# An antibody interface with SprT-like protein

The target is the SprT-like protein from Streptococcus pyogenes: MKLTNYVQEVSLADFGKPFHHKAYWNKRLKTTGGRFFPKDGHLDFNPRMLEENGELIFRKIVRHELCHYHLYFEGRGYHHKDRDFKDLLAQVNGLRYVPTSSKSKTNHHYSCQTCGQVYQRKRRINLSKYVCGNCHGKLIEKNQS

The starting antibody Fv is: VH: QVQLQESGPGLVKPSETLSLTCTVSGFSIKDDAWHWVRQAPGKGLEWLGVIDGGGVTLYNTPFTSRLTISVDTSKNQFSLKLSSVTAADTAVYYCARRYLRAFDHWGQGTLVTVSS VL: EIVLTQSPDFQSVTPKEKVTITCRASQSVSKFLHWYQQKPDQSPKLLIKHTSTLESGIPSRFSGSGSGTDFTLTINSLEAEDAATYYCQQGDSPPWTFGQGTKLEIK

Co-folded model of the target and the binder:
């Protein structure tokens, strides 16, 4: 795949606007899917986003970065919090969240002391606030992978 | 506001090249992508292809060997050439703008008849 | 290649009545289904984009609904000026294709 050509095709088909700059693969990106650089207008992308998730998901990541790109050059709100960005992203069906690779996930394991129900969460939960959803018993964190 | 106007010969002989120009006003052609769509008499609409301000093109598959779309940013125009025409190419030809996946602006259309 | 099939091909309707036109896609087009109105000797006019969003200046008696493969254009309380041919169009993937059209006449 010639990445700049692919981004040009996505911009044409999905936005109806030309992409005038360059796109690069960046193998050093870990969890980030892509980035837009206002200084010179280029994009870069994490090659694992294509390799691990396929073209359909990767296209949505390209749409996300193109939202930053087009809004920036139009002089509009191009940051994630800006209404213009949120609206354009929805209109072009861009990706809001980068898919989490199973290799990059960190999972926290919990079990209920009373009923033995197990739980798996991506983030550590506050055990002083949360109880077992099955029996309302106390949860404890398990140390396992 | 964005306006599009087709121009070109209304009659073309079989085997010759159909050539049309779309003039864009109210907007810079370099900032968007520009389409040709046609409609045979009494029939439905058929997308032909697109060009953006940077010259990137995409053609509908049946036309890839016969169709050329080009852009002239200095004149704010884009054009269509369809070679080796037959009576089946008789249609009203529209230029159009597609924004966020919908055709939101259309020219008035120009009838091209292919006849000897 | 995504084929769009409209129903009906033709409908003759009394003013003030509700009209429903359907469009079925041969595969999912997500929300990227659009409706156009075309009067005789005129260019198409965008009515509804992205399934249900009315284009600026289009009367509120027009509405759209559906998802995936099955879509509907509804005209509440039909007016004489609504006599036209209506086309659905998928904007999901090239080649961008149109339905065969539905001709609407007023009795």
């Amino acid at each position: 795949m010639k990445l700049t050509n692919y981004v040009q095709e996505v911009s044409l088909a999905d936005f109806g606007k030309p992409f005038h700059h360059k796109a690069y693969w960046n193998k050093r990106l870990k969890t980030t899917g892509g980035r837009f650089f206002p200084k010179d207008g280029h994009l870069d992308f994490n090659p694992r986003m294509l390799e691990e998730n396929g073209e359909l998901i990767f296209r949505k990541i390209v749409r996300h970065e193109l939202c930053h790109y087009h809004l920036y050059f139009e002089g509009r709100g191009y940051h994630h919090k800006d209404r213009d960005f949120k609206d354009l992203l929805a209109q072009v069906n861009g990706l809001r969240y980068v898919p989490t690779s199973s290799k990059s996930k960190t999972n926290h394991h919990y079990s209920c002391q009373t009923c033995g129900q197990v739980y798996q969460r991506k983030r550590r939960i506050n055990l002083s606030k949360y109880v077992c959803g099955n029996c309302h018993g106390k949860l404890i964190e398990k140390n396992q992978s | 506001q964005v306006q599009l106007q087709e121009s070109g010969p209304g009659l073309v002989k079989p085997s010759e090249t159909l050539s049309l120009t779309c003039t864009v006003s109210g907007f810079s052609i370099k900032d968007d992508a520009w389409h040709w769509v046609r409609q045979a008499p009494g029939k439905g609409l058929e997308w032909l292809g697109v060009i953006d301000g940077g010259g990137v093109t995409l053609y509908n598959t049946p036309f890839t060997s016969r169709l050329t779309i080009s852009v002239d940013t200095s004149k704010n125009q884009f054009s269509l050439k369809l070679s080796s025409v037959t009576a089946a190419d008789t249609a009203v030809y529209y230029c159009a703008r597609r924004y966020l996946r919908a055709f939101d602006h259309w020219g008035q259309g120009t009838l091209v008849t292919v006849s000897s | 290649e995504i084929v769009l099939t409209q129903s009906p091909d033709f409908q003759s309707v009394t003013p003030k009545e509700k009209v429903t036109i359907t469009c079925r896609a041969s595969q999912s087009v997500s929300k990227f289904l659009h409706w156009y109105q075309q009067k005789p000797d005129q260019s198409p006019k965008l009515l509804i984009k992205h399934t249900s969003t009315l284009e600026s200046g289009i009367p509120s008696r027009f509405s759209g609904s559906g998802s995936g493969t099955d879509f509907t254009l509804t005209i509440n309380s039909l007016e004489a000026e609504d006599a036209a041919t209506y086309y659905c169009q998928q904007g999901d993937s090239p080649p961008w294709t149109f339905g065969q059209g539905t001709k609407l006449e007023i009795k």

Numbering runs sequentially along each chain. Antibody residues are marked VH or VL, and all others belong to the target.

The site includes a helix from Gln8 to Phe15, the following loop from Gly16 to His20, and a patch from Leu88 to Asn93, with Arg63 nearby. All structures and outcomes here come from computational prediction, not measurement, and may not reflect real binding. Each candidate is made from, and compared with, the working design, the best so far.

## The VH loops and the target's helix and loop

The first candidate changes VH lysine 30 to tryptophan in CDR-H1 and VH tyrosine 99 to serine in CDR-H3. Under these changes, the interface is predicted to become stronger. VH Lys30 only grazes Pro18 and His20, whereas tryptophan lies against His20 and hydrogen-bonds to it. VH Ser99 gives up a faint contact with Phe15, and VH Asp31 and VH Asp32 lose their polar links to Lys17. The His20 contacts plausibly outweigh these losses. Both changes are kept.

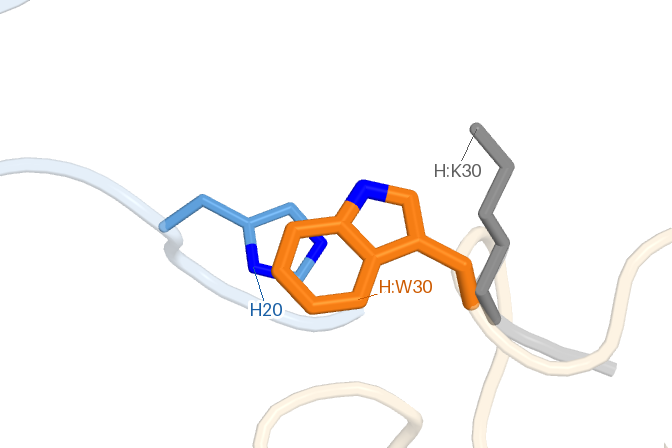
VH lysine 30 to tryptophan beside His20, with the old side chain gray, the new one orange and the target blue. The close-ups each come from a single predicted structure, whose polar contacts are dashed; the text goes by what most predictions agree on, which may be fewer bonds.

Next come VH leucine 58 to tryptophan in CDR-H2 and VH arginine 98 to isoleucine in CDR-H3. This candidate is expected to bind far less tightly than the working design. Beforehand, VH Leu58 brushes Leu12 and VH Arg98 hydrogen-bonds to the Ala13 backbone. The new complex cannot be placed reliably, so contacts cannot explain the loss.

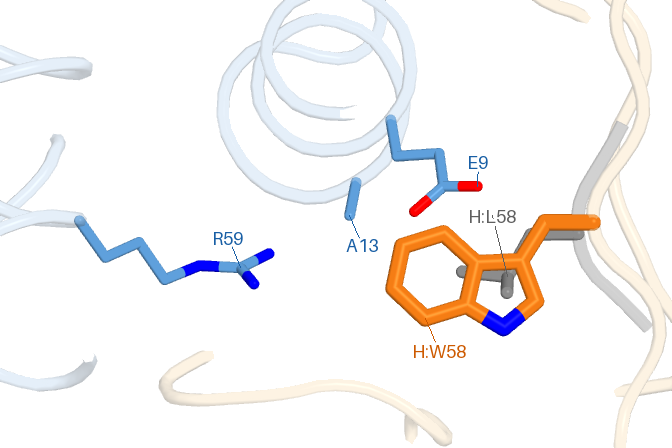
VH leucine 58 to tryptophan near Glu9, Ala13 and Arg59, with the old binder overlaid on the new pose.

The predicted effect of changing VH tryptophan 30 to alanine and VH aspartate 31 to phenylalanine is strongly negative. Alanine removes the ring that meets His20, while phenylalanine adds bulk where aspartate skims Pro18. The resulting pose is uncertain, and neither change can take the blame alone.

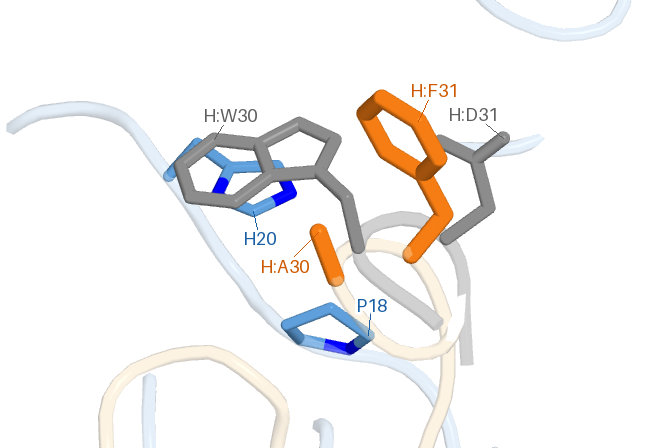
VH tryptophan 30 to alanine and VH aspartate 31 to phenylalanine, with Pro18 and His20.

Changing VH aspartate 32 to tyrosine and VH alanine 33 to glycine improves predicted binding. The aspartate hardly reaches Gly16 and Pro18, while tyrosine rests against Lys17, whose long side chain can suit an aromatic ring. Glycine loses alanine's packing against Gly16 but retains the backbone hydrogen bond, and VH Leu100 gains a backbone hydrogen bond with Phe15. Both changes enter the working design.

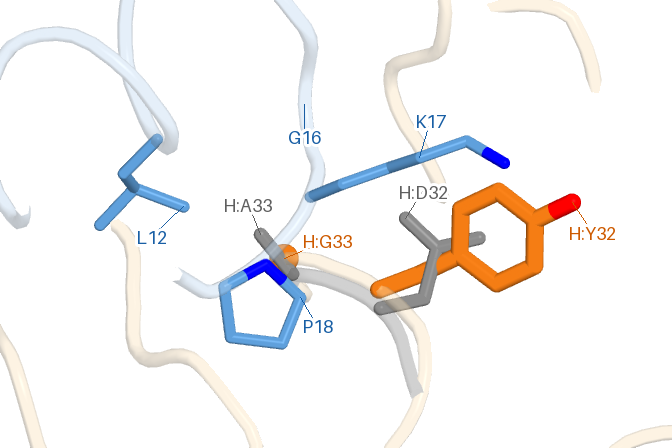
VH aspartate 32 to tyrosine and VH alanine 33 to glycine near Leu12, Gly16, Lys17 and Pro18, with the old binder overlaid on the new pose.

## VL contacts and CDR-H1

With VL aspartate 92 to asparagine and VL tryptophan 96 to phenylalanine, both in CDR-L3, the modelled interface becomes weaker. The smaller ring loosens its contact with Ala13. Asparagine removes a charge that had no steady target partner and only brushes Asp14. Elsewhere, VH Tyr32 loses its packing against Lys17.

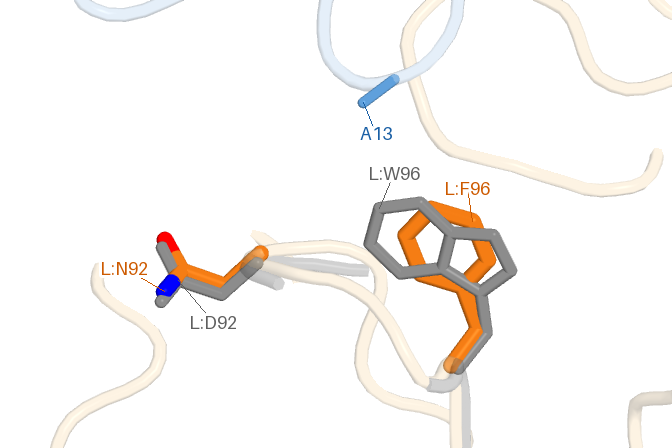
VL aspartate 92 to asparagine and VL tryptophan 96 to phenylalanine, with Ala13.

A candidate combining VH tryptophan 30 to tyrosine with VL lysine 31 to leucine is predicted to bind less tightly than the working design. Tyrosine preserves the His20 contacts, but leucine, in CDR-L1, cannot supply lysine's hydrogen bond to the Ala90 backbone. That loss is a plausible cause, although the smaller ring at VH 30 may also matter.

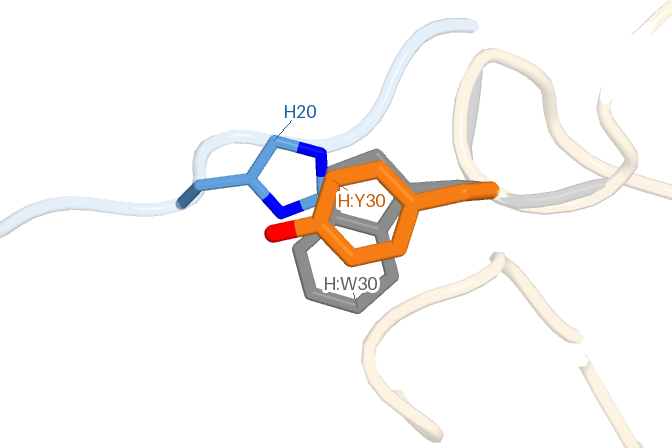
VH tryptophan 30 to tyrosine beside His20.

The computed effect of returning VH glycine 33 to alanine is about neutral, and glycine stays. The Gly16 backbone bond persists, and the methyl group packs there again. This suggests that VH Tyr32 supplied the earlier gain. However, its Lys17 contact disappears here without a net penalty, so that contact is an incomplete explanation.

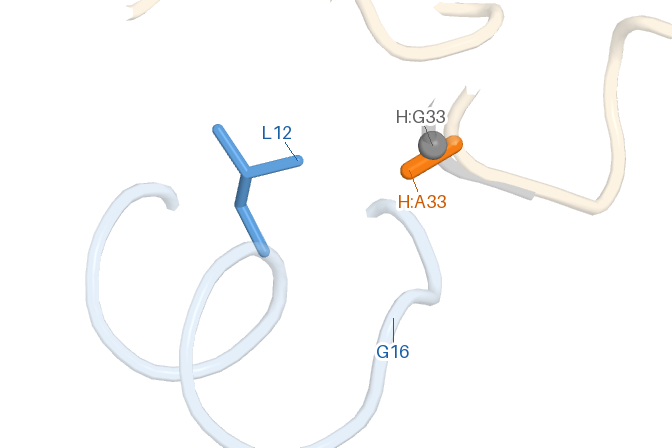
VH glycine 33 to alanine near Leu12 and Gly16.

## CDR-H3 and the His20 edge

Changing VH tryptophan 30 to asparagine and VH arginine 101 to lysine weakens predicted binding. Asparagine makes only glancing contact with Pro18 and His20. Lysine keeps the salt bridge to Asp14, but loses arginine's packing there and trades a hydrogen bond to the Val92 backbone for simple contact. Either change could contribute.

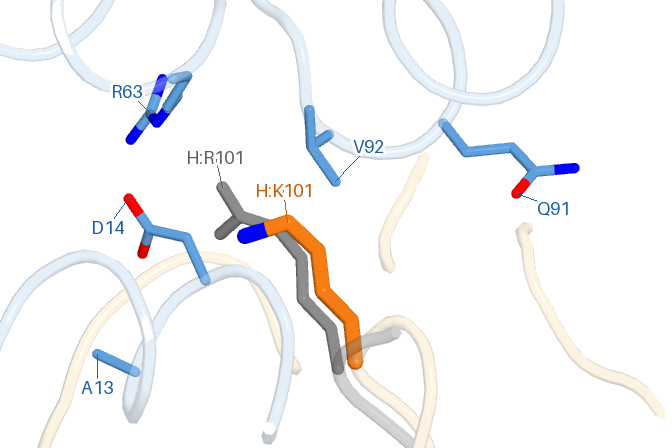
VH arginine 101 to lysine among Ala13, Asp14, Arg63, Gln91 and Val92.

Under VH arginine 98 to tyrosine, the interface is expected to become weaker. The hydrogen bond to the Ala13 backbone goes, and the ring merely skims Leu12, Ala13 and Gly16. A rigid aromatic group may fit this position less well than a flexible chain.

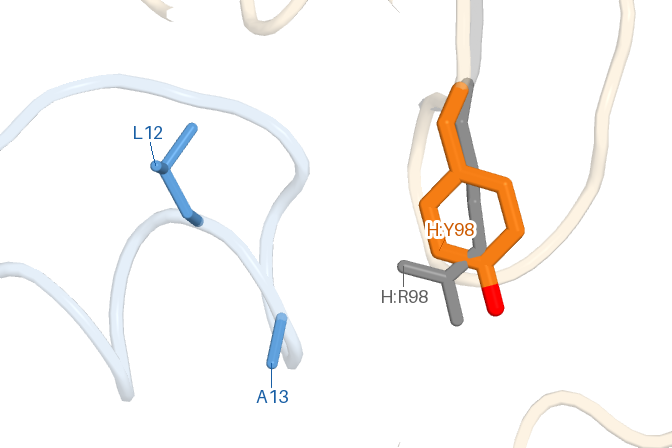
VH arginine 98 to tyrosine near Leu12 and Ala13.

With VH tryptophan 30 to arginine and VL lysine 31 to asparagine, the modelled complex binds slightly less tightly than the working design. Arginine only grazes His20, and the shorter asparagine loses the bond to Ala90. New packing by VH Leu58 against Glu9 and Ala13, and by VH Arg101 against Val92, may soften the loss.

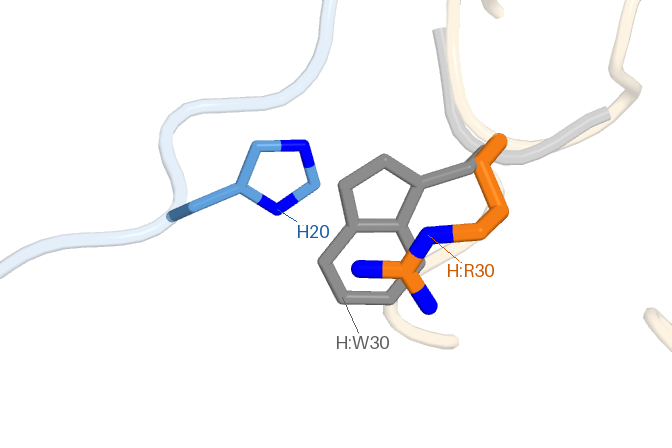
VH tryptophan 30 to arginine beside His20.

Changing VH tryptophan 30 to lysine and VH tyrosine 32 to aspartate restores two starting residues. The predicted effect is strongly negative. Close contacts with His20 and Lys17 become marginal, and the aspartate does not recover its original salt bridge. This target loop appears to suit the aromatic pair better than the charged pair.

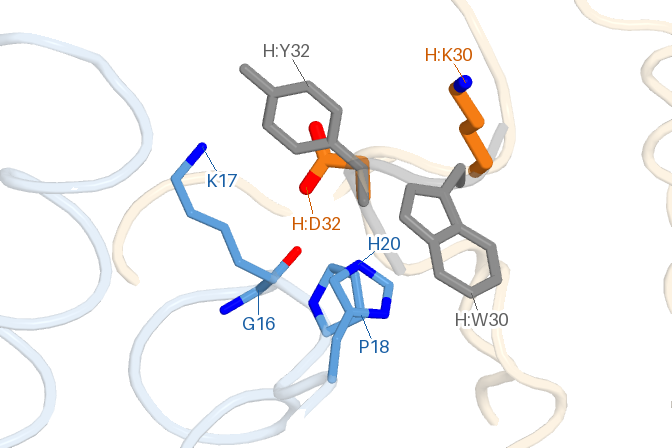
VH tryptophan 30 to lysine and VH tyrosine 32 to aspartate, with Gly16, Lys17, Pro18 and His20.

Changing VH arginine 98 to methionine slightly improves predicted binding and is carried forward. Methionine gives up the Ala13 hydrogen bond and touches Ala13 and Gly16 only lightly. The bond between VH Leu100 and Phe15 also goes, so the contacts do not explain the gain. Perhaps a flexible, unbranched chain fits here, as with arginine, while avoiding the cost of burying a charge.

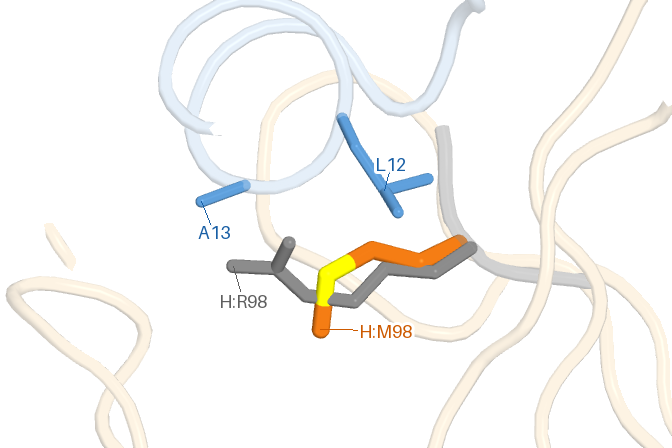
VH arginine 98 to methionine near Leu12 and Ala13.

Under VH arginine 101 to aspartate, the interface is predicted to become far weaker. The Asp14 salt bridge and Val92 hydrogen bond vanish, leaving a faint contact with Gln91. The pose shifts, also breaking the bonds from VH Gly33 to Gly16 and VL Lys31 to Ala90. Pairing with negative Asp14 seems to matter more than relieving repulsion from positive Arg63.

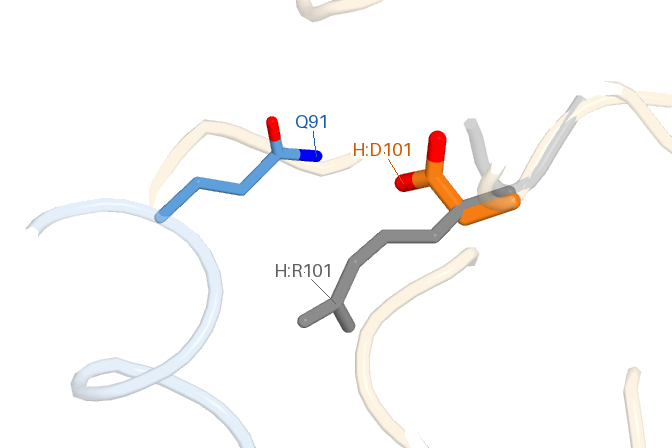
VH arginine 101 to aspartate near Gln91, with the old binder overlaid on the new pose.

## CDR-L3 and CDR-H1

The candidate with VL tryptophan 96 to phenylalanine alone is expected to bind about as tightly as the working design, which keeps tryptophan. Here either ring sits against Ala13. The earlier loss involving this change may therefore reflect VL Asn92, the combination, or the different residue then at VH 98.

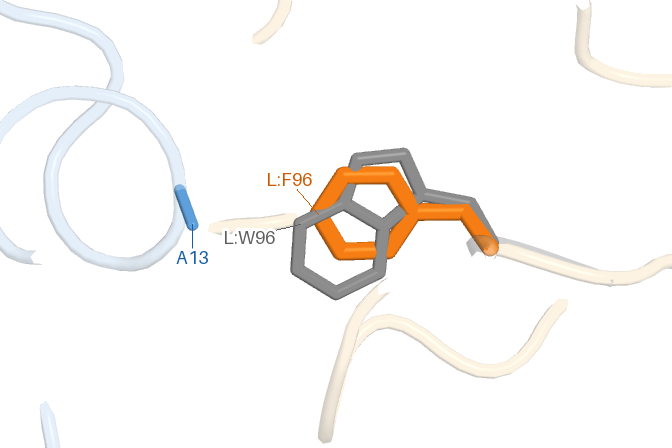
VL tryptophan 96 to phenylalanine beside Ala13, with the old binder overlaid on the new pose.

The computed effect of VH tryptophan 30 to lysine with VL glycine 91 to asparagine is negative. Neither residue at VL 91 makes steady target contact, while lysine gives up the hydrogen bonding and packing at His20. VH Tyr32 also loses its packing against Lys17, and VL Lys31 against Gln91. Losing tryptophan is the likelier cause, though replacing glycine could strain CDR-L3.

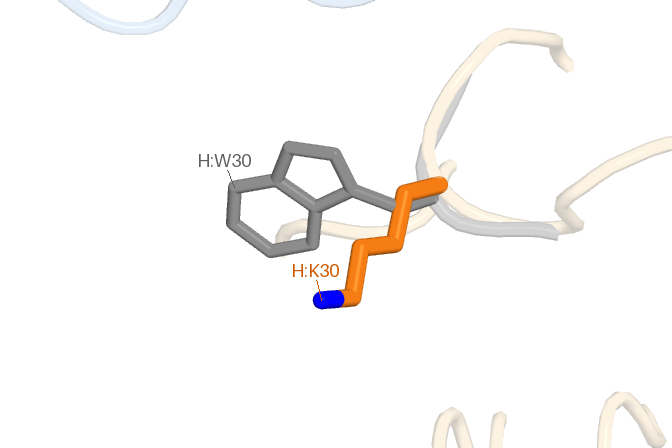
VH tryptophan 30 to lysine, with the old binder overlaid on the new pose.

## The whole interface

The best design carries VH Trp30, VH Tyr32, VH Gly33, VH Met98 and VH Ser99, with VL unchanged. It is predicted to bind far better than the start, and its interface is modelled with confidence.

Its sequence is: VH: QVQLQESGPGLVKPSETLSLTCTVSGFSIWDYGWHWVRQAPGKGLEWLGVIDGGGVTLYNTPFTSRLTISVDTSKNQFSLKLSSVTAADTAVYYCARMSLRAFDHWGQGTLVTVSS VL: EIVLTQSPDFQSVTPKEKVTITCRASQSVSKFLHWYQQKPDQSPKLLIKHTSTLESGIPSRFSGSGSGTDFTLTINSLEAEDAATYYCQQGDSPPWTFGQGTKLEIK

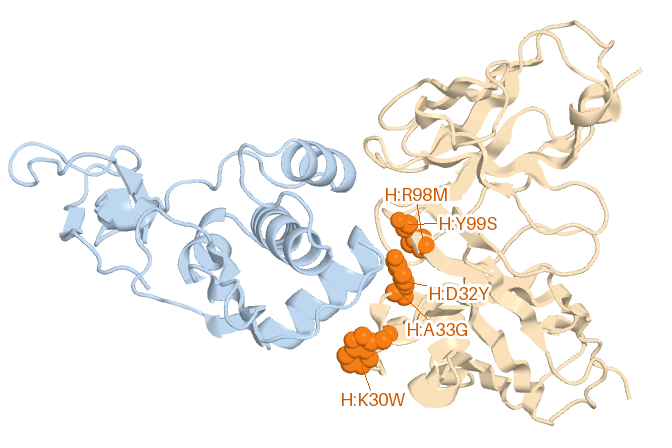
The final complex, with the target pale blue, the binder pale orange and side chains that differ from the start as orange spheres.

The predictions favor aromatic residues along the target loop: tryptophan at VH 30 against His20 and tyrosine at VH 32 near Lys17, with glycine or alanine at VH 33 bonding to the Gly16 backbone. They also favor long, positive side chains, with VH Arg101 pairing with Asp14 and, less certainly, VL Lys31 reaching the Ala90 backbone.

Along the helix, the favored surface is largely nonpolar: VH Val50 and VH Val56 against Leu12, an aromatic ring at VL 96 against Ala13, and flexible methionine at VH 98. VH Leu100 and VL Phe32 cover Gln91 to Asn93. The predictions argue against a negative charge at VH 101 and tyrosine at VH 98. They also discourage replacing VH Trp30, although that evidence comes entirely from paired changes.